# Side-chain requirements of a minibinder for a winged helix-turn-helix regulator

The target is a winged helix-turn-helix transcriptional regulator from Comamonadaceae.

Target sequence: MDSAPRASRPPAHGKARAASIGAPAPAAPSDAAPPGTPPRVLRRFRQVFTAVRAHFQQVEKQVGIGGAQVWALGVIAEHPGIGVGSLARAMHIHQSTASNLVRGLVERGLVRTERGQADRRTVYLQLQPEGAALLARAPGPHAGVLLQALRDLDPATLARLDADLARLLRQMNVPDDAPASPIG

Starting minibinder sequence: MRKLTMREFFDEAERILDEVEASGKLEPNDAAIYLYAVATAAYAEMGDADGAREALEEALEAYRRRQ

Computed backbone of the complex, before any changes:
Amino acid sequence: MDSAPRASRPPAHGKARAASIGAPAPAAPSDAAPPGTPPRVLRRFRQVFTAVRAHFQQVEKQVGIGGAQVWALGVIAEHPGIGVGSLARAMHIHQSTASNLVRGLVERGLVRTERGQADRRTVYLQLQPEGAALLARAPGPHAGVLLQALRDLDPATLARLDADLARLLRQMNVPDDAPASPIG
Amino acid sequence: MRKLTMREFFDEAERILDEVEASGKLEPNDAAIYLYAVATAAYAEMGDADGAREALEEALEAYRRRQ
């Protein structure tokens, strides 16, 4: 009987949500789809999008650089002397993407480079004091809300999510070993 | 499309999703729009501008077919 009109409107958004970028968006005024239906699942995807966007906006507002740059700073802070290749692997991105992030961080004075003692061709990364100060102000999680949420799931729940996505891919006729474009 | 900032990737994907939801109903192409928007956000969160651009282009194409 949920096809009947439900509450004619959601509660008014009484005050401007000034930069409430980290908070989830309010529910749309349309009726919510019932649990366990395809429209409800699509709404879950919209909620993921909204959460990632909100965190990105919060980070940019607070520190003036993008979330991926904050993430790179965090990795460098935890692994002083990390090379660009290892940074890319830690972030699950292409080395060229990591190099571009590092170049931007160096240009902003947040990171410095050092050459290796034994192999002067190898470049190692160190946090500058300005980079450490920026990282301390940056809203967490520094790895971004989606990846960090996946990392924070208990292993059994993450495994079920992986299995359910694999089942969905089989319904779409995508084989388990199909290549995917690497991120970065 | 022209080069976009990460903020612009999010803004365009959000605009498309808002327009779909303002219509008040789900159409056959809308699943693609949602999935490509999430992909745009994921690539942008990771700092992958090329991936974000490709995903957003697919979202825009799916939205255009809705028209």

All structures and binding effects described here are computed predictions, and none has been measured.

## Acidic residues of binder helices 1 and 2

The D18->P + A31->T variant is predicted to bind far worse than the starting design, which remains the incumbent. Binder D18 forms a salt bridge with target R46, while binder A31 only grazes target L42. The variant cannot be placed reliably on the target. Proline removes the charge and may also distort helix 1, although its effect cannot be separated from that of the threonine.

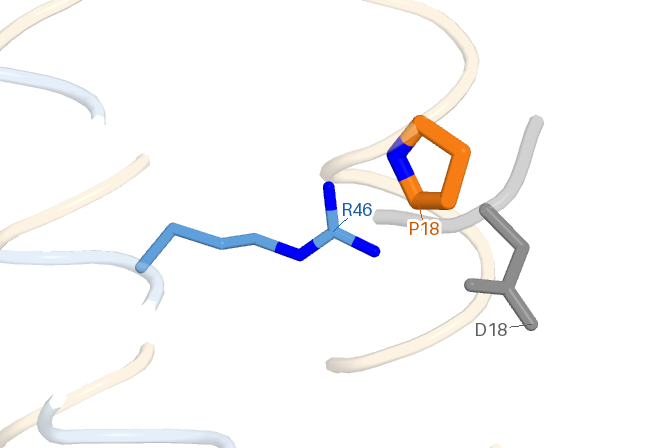
D18->P beside target R46, with the old side chain in gray, the new one in orange and the target in blue. Here and below, any dashes link polar atoms that lie close in one sampled model; the discussion ignores those that don't recur across predictions.

For L17->I + E45->V, the model expects binding to fall sharply, with no dependable binding geometry. In the incumbent, L17 rests against target R46 and F49, while E45 lies against target V52 and G144 and hydrogen bonds to the backbone of V145. A valine side chain cannot make that bond, and both replacements are β-branched, a shape that helices accommodate less readily.

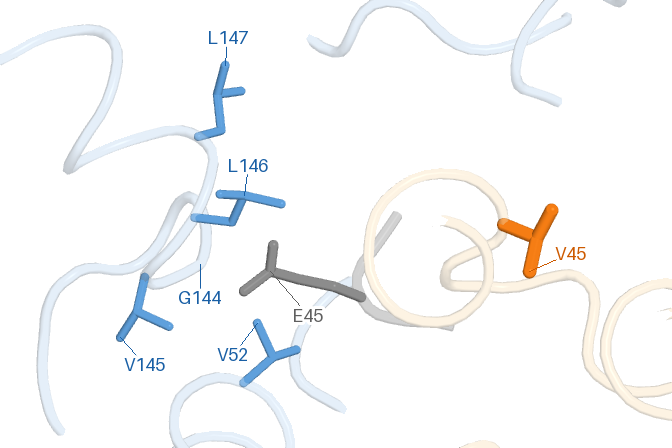
E45->V, overlaid on the incumbent's pose, with target V52 and G144 to L147.

In the prediction, E21->Q + E45->F makes the binder adhere far less well, and its placement becomes uncertain. Glutamine cannot keep the salt bridge from binder E21 to target R46, and phenylalanine offers the target backbone no hydrogen-bond acceptor. Together with the preceding variant, this suggests that a hydrophobic group cannot replace binder E45, though neither variant isolates that position.

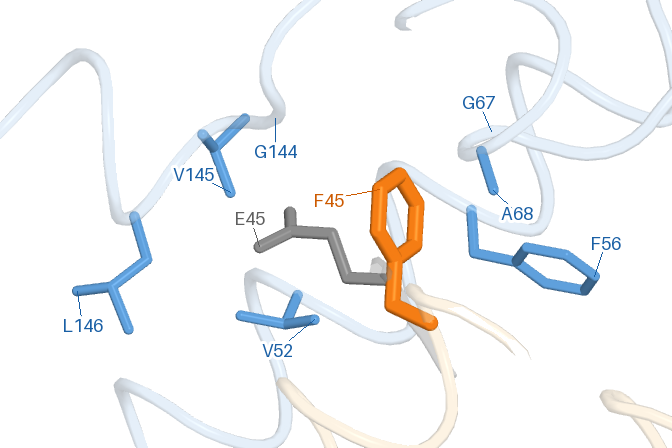
E45->F among target residues including V52, F56, A68 and V145.

## The binder's first loop and flanking helices

The N29->G + A32->E variant is predicted to bind better and becomes the incumbent. Neither original residue has a lasting contact with the target. Binder G29 still has none, E32 merely brushes target M172, and binder D48 loses its packing and backbone hydrogen bond with target G184. These contacts do not explain the gain; glycine may ease the turn into helix 2.

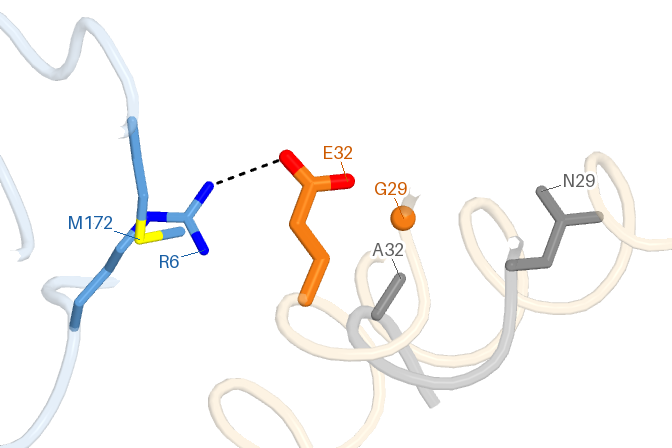
N29->G + A32->E with target R6 and M172.

For E14->D + Y43->D, computed binding falls steeply, and no reliable complex emerges. In the incumbent, E14 forms salt bridges with target R46 and R53 and lies against F49 and R53. Aspartate keeps the charge but may be too short to span these arginines. Binder Y43, which met target I183 in the starting design, has no persistent contact in the incumbent, so any effect there may be indirect.

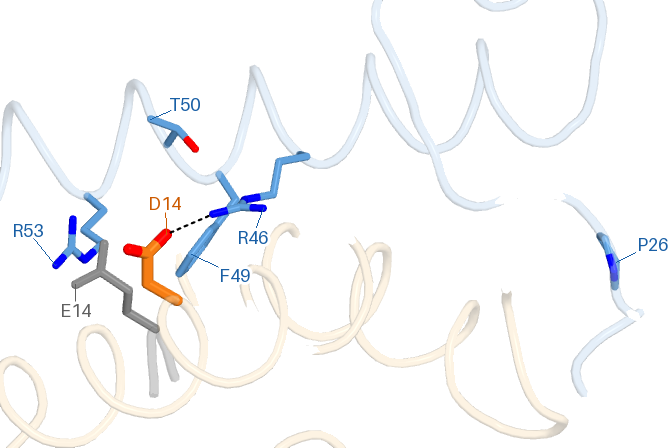
E14->D with target P26, R46, F49, T50 and R53.

As modelled, L17->M + Y43->S weakens the binder's hold on the target. Binder M17 meets target R46 and F49 just as leucine does, and position 43 remains without a stable partner. Binder L26 and Y34 even gain contacts with target P26 and P29, respectively. The contacts leave the decline unexplained, although serine may destabilize helix 2.

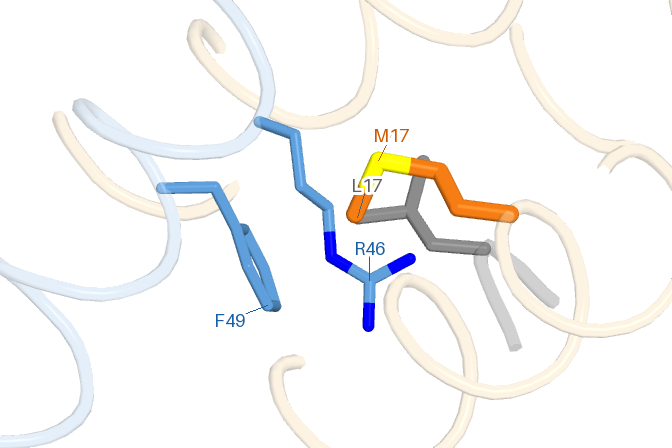
L17->M beside target R46 and F49.

The L26->S + A49->N variant is expected to bind worse than the incumbent. From the binder's first loop, L26 reaches target P39 and L42, a nonpolar patch that the small, polar serine no longer engages. Binder position 49, in helix 3, holds no regular contact before or after, so the lost leucine packing is the likelier cause.

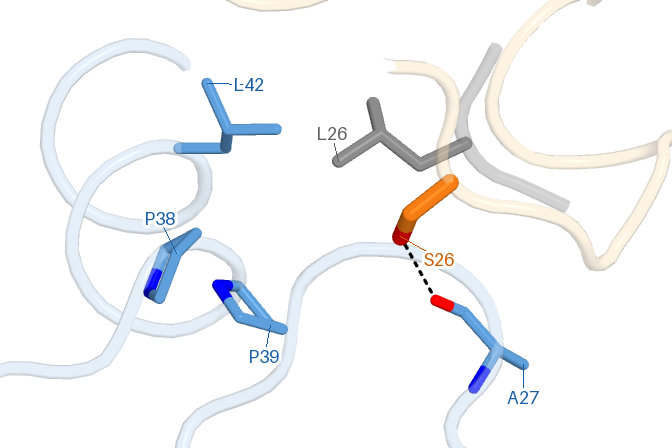
L26->S with target A27, P38, P39 and L42.

For L35->F + Y36->L, the model expects binding to fall. Binder L35 sits against target F45 and M172; phenylalanine keeps F45 but exchanges M172 for L168. Neither residue at binder position 36 engages the target consistently. The rigid ring may suit this hydrophobic surface less well, or losing the tyrosine may affect the binder's own fold.

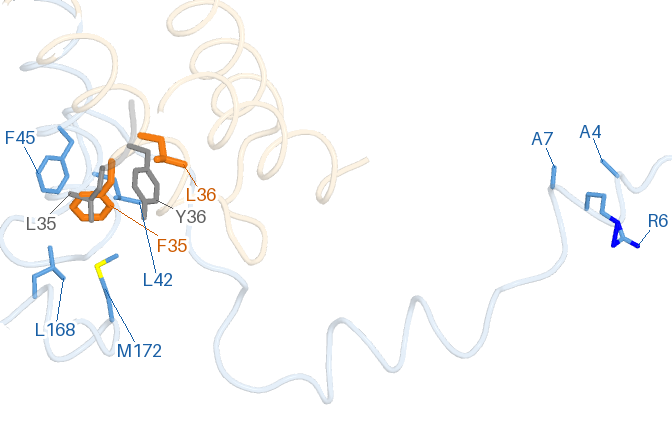
L35->F + Y36->L with target residues including L42, F45, L168 and M172.

In the calculation, L35->V + D48->G greatly loosens the association and leaves the binder without a well-defined position. Valine may be too short to reach target F45 and M172 as binder L35 does. Binder D48 only skims target T97, but glycine there could make the loop after helix 2 too flexible.

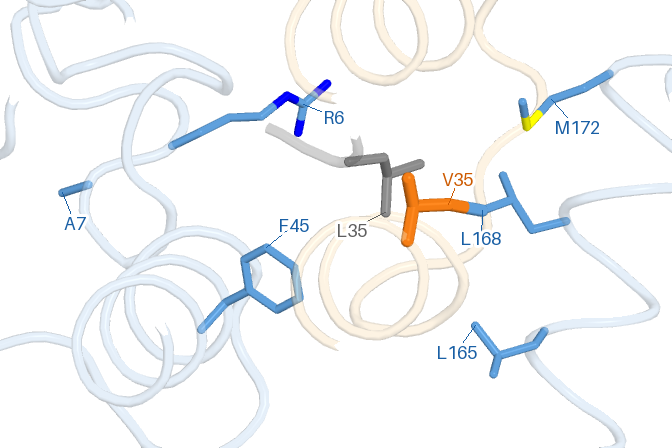
L35->V with target residues including F45, L165, L168 and M172.

## The surface around target F49 and the binder's second loop

The L17->F + A55->M variant is predicted to bind far worse, with no trustworthy docked arrangement. Binder L17 fits against target R46 and F49, where an aromatic ring may be too bulky. Binder A55 has no sustained target contact, but a larger residue there could disturb the packing of helix 3.

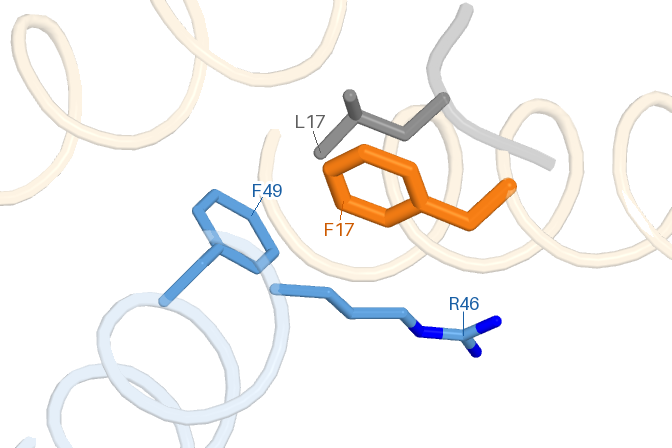
L17->F beside target R46 and F49.

For D11->N + G47->A, modelled binding drops sharply, and the new contacts cannot be assigned. Asparagine removes the charge with which binder D11 pairs with target R53. Binder G47 lightly touches target A68 and T97, and an added methyl group could crowd them or strain the loop. Either change could account for the loss.

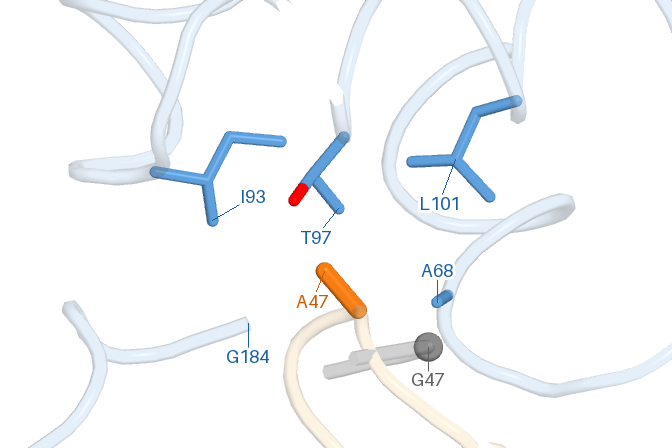
G47->A with target A68, I93, T97, L101 and G184.

According to the model, A37->E + Y43->M leaves the binder far less adherent and without a settled orientation. Binder A37 sits at the margin of target F49, so glutamate would plausibly force a larger, charged group against an aromatic surface. Binder Y43 has no stable target contact to lose, although its replacement may also contribute.

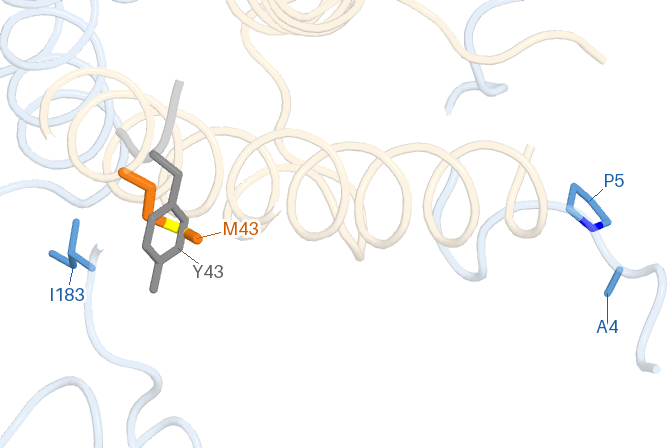
Y43->M with target A4, P5 and I183.

The E14->A + A41->R variant is computed to bind far worse, and its position on the target is unresolved. Alanine cannot preserve the salt bridges from binder E14 to target R46 and R53. Binder A41 nestles against target F49 and V52, where a long, cationic arginine probably finds little room. Both changes also make the binder less negative opposite an arginine-bearing helix.

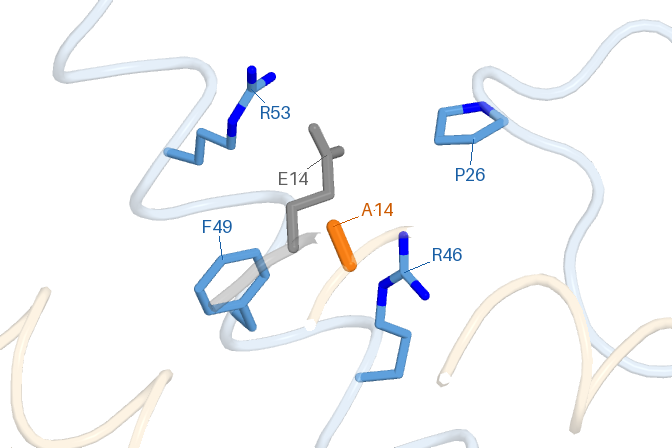
E14->A, overlaid on the incumbent's pose, with target P26, R46, F49 and R53.

For D48->E + A55->V, the model expects binding to decline. Whereas binder D48 scarcely reaches target T97, E48 lies against I93 and T97 and hydrogen bonds to T97 and to the side chain and backbone of H94. Binder position 55 remains unengaged. The binder also shifts, so that its E14 gains hydrogen bonds with target R46 and T50, and its E21 a salt bridge with target R43. However, binder F10, L26 and L35 lose their packing against target V52, P39 and M172, respectively. The added polar contacts apparently do not repay this hydrophobic loss.

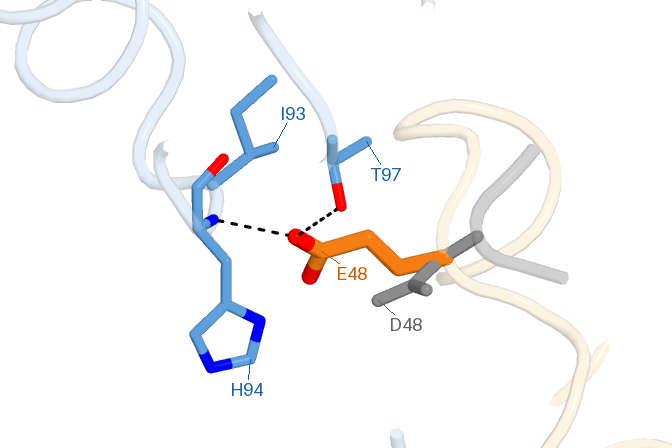
D48->E with target I93, H94 and T97.

## Hydrophobic contacts with target F56 and F49

In the prediction, F9->L + A44->I strengthens the binder's hold, and this variant becomes the incumbent. Binder A44 has no lasting target contact, whereas the larger I44 reaches target F56. As the binder shifts, its A37 settles against target F49 and its L35 leaves target M172. The new hydrophobic contacts plausibly explain the gain, though binder position 9, unengaged before and after, may influence how the helices sit.

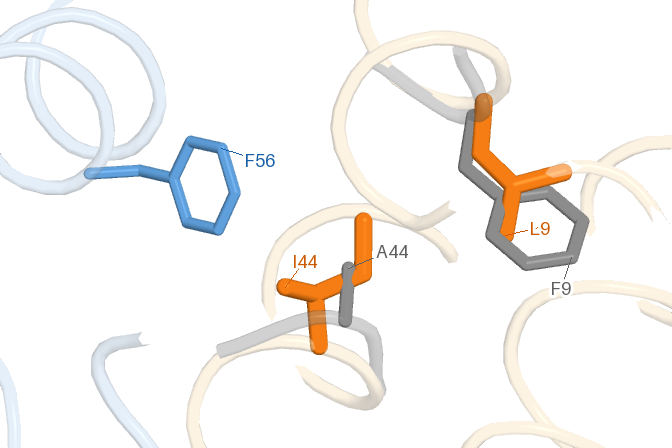
F9->L + A44->I with target F56.

The L17->M + E58->K variant is predicted to bind better and takes over as the incumbent. Binder M17 retains the contacts with target R46 and F49, and K58 grazes target I183, where glutamate made no regular contact. Binder E32 and L35 now lie against target M172, while binder E14 loses its packing against target R53. Methionine also appeared in the earlier, less favorable variant with Y43->S, so the accompanying change or the altered background probably matters.

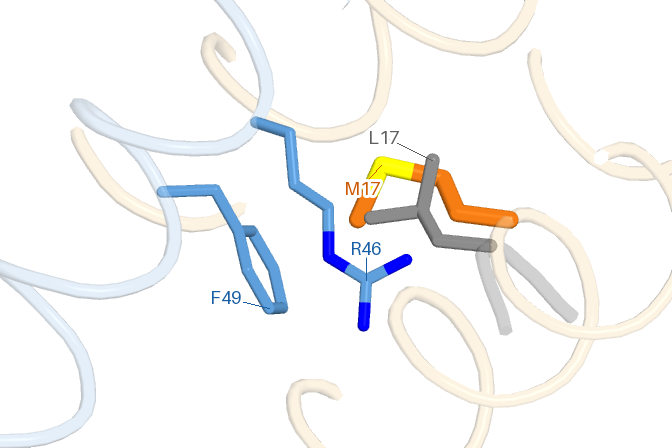
L17->M with target R46 and F49.

For M6->A + V20->L, the model expects binding to hold about level, and the incumbent is retained. Binder A6 still meets target F56, as methionine does, and position 20 stays without a steady partner. Binder E21 loses contact with target P29, and binder L26 with target P26 and P39. These peripheral contacts, like the long side chain at position 6, appear dispensable in this setting.

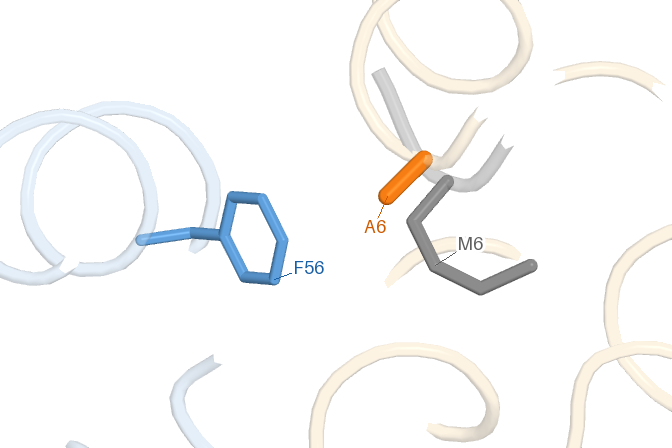
M6->A beside target F56.

## The interface as a whole

The best design carries N29->G + A32->E, F9->L + A44->I and L17->M + E58->K. It is predicted to bind far better than the starting design, with a confidently modelled interface.

Final sequence: MRKLTMRELFDEAERIMDEVEASGKLEPGDAEIYLYAVATAAYIEMGDADGAREALEKALEAYRRRQ

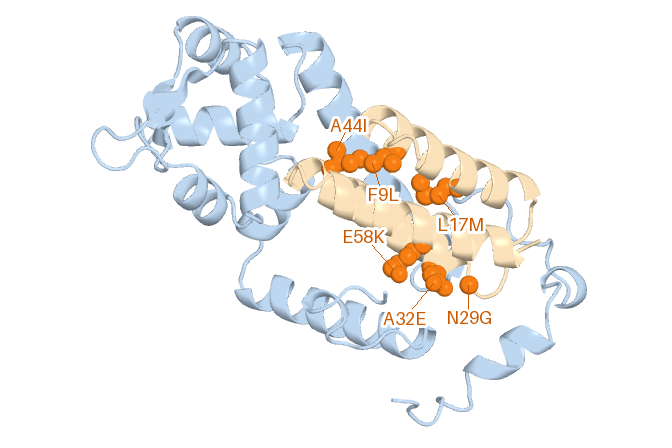
The final complex, with the target in pale blue, the binder in pale orange and side chains that differ from the start as orange spheres.

The predictions favor a binder that covers the target's hydrophobic stripe of L42, F45, V48, F49, V52 and F56. Binder F10, M17, L26, Y34, V38 and I44 supply the nonpolar bulk, while small alanines at 13, 37 and 41 fit close to target F49 and V52. Binder L35 extends this surface to target L169 and M172, and leucine or methionine both appear suitable at binder position 17.

Alongside the stripe, the predictions favor acidic residues at binder positions 11, 14, 18 and 21, facing target R46 and R53, with binder R7 paired to target E60. They also favor glutamate at binder position 45, where it hydrogen bonds to the backbone of target V145, L146 and L147.

Because every variant combines changes, the lessons for single positions remain inferences. With that limit, the predictions argue against neutralizing or shortening these acids, placing proline within helix 1, putting large charged groups at binder positions 37 or 41, using β-branched or aromatic residues at 17 or 35, and giving up hydrophobic packing for extra polar contacts at the rim.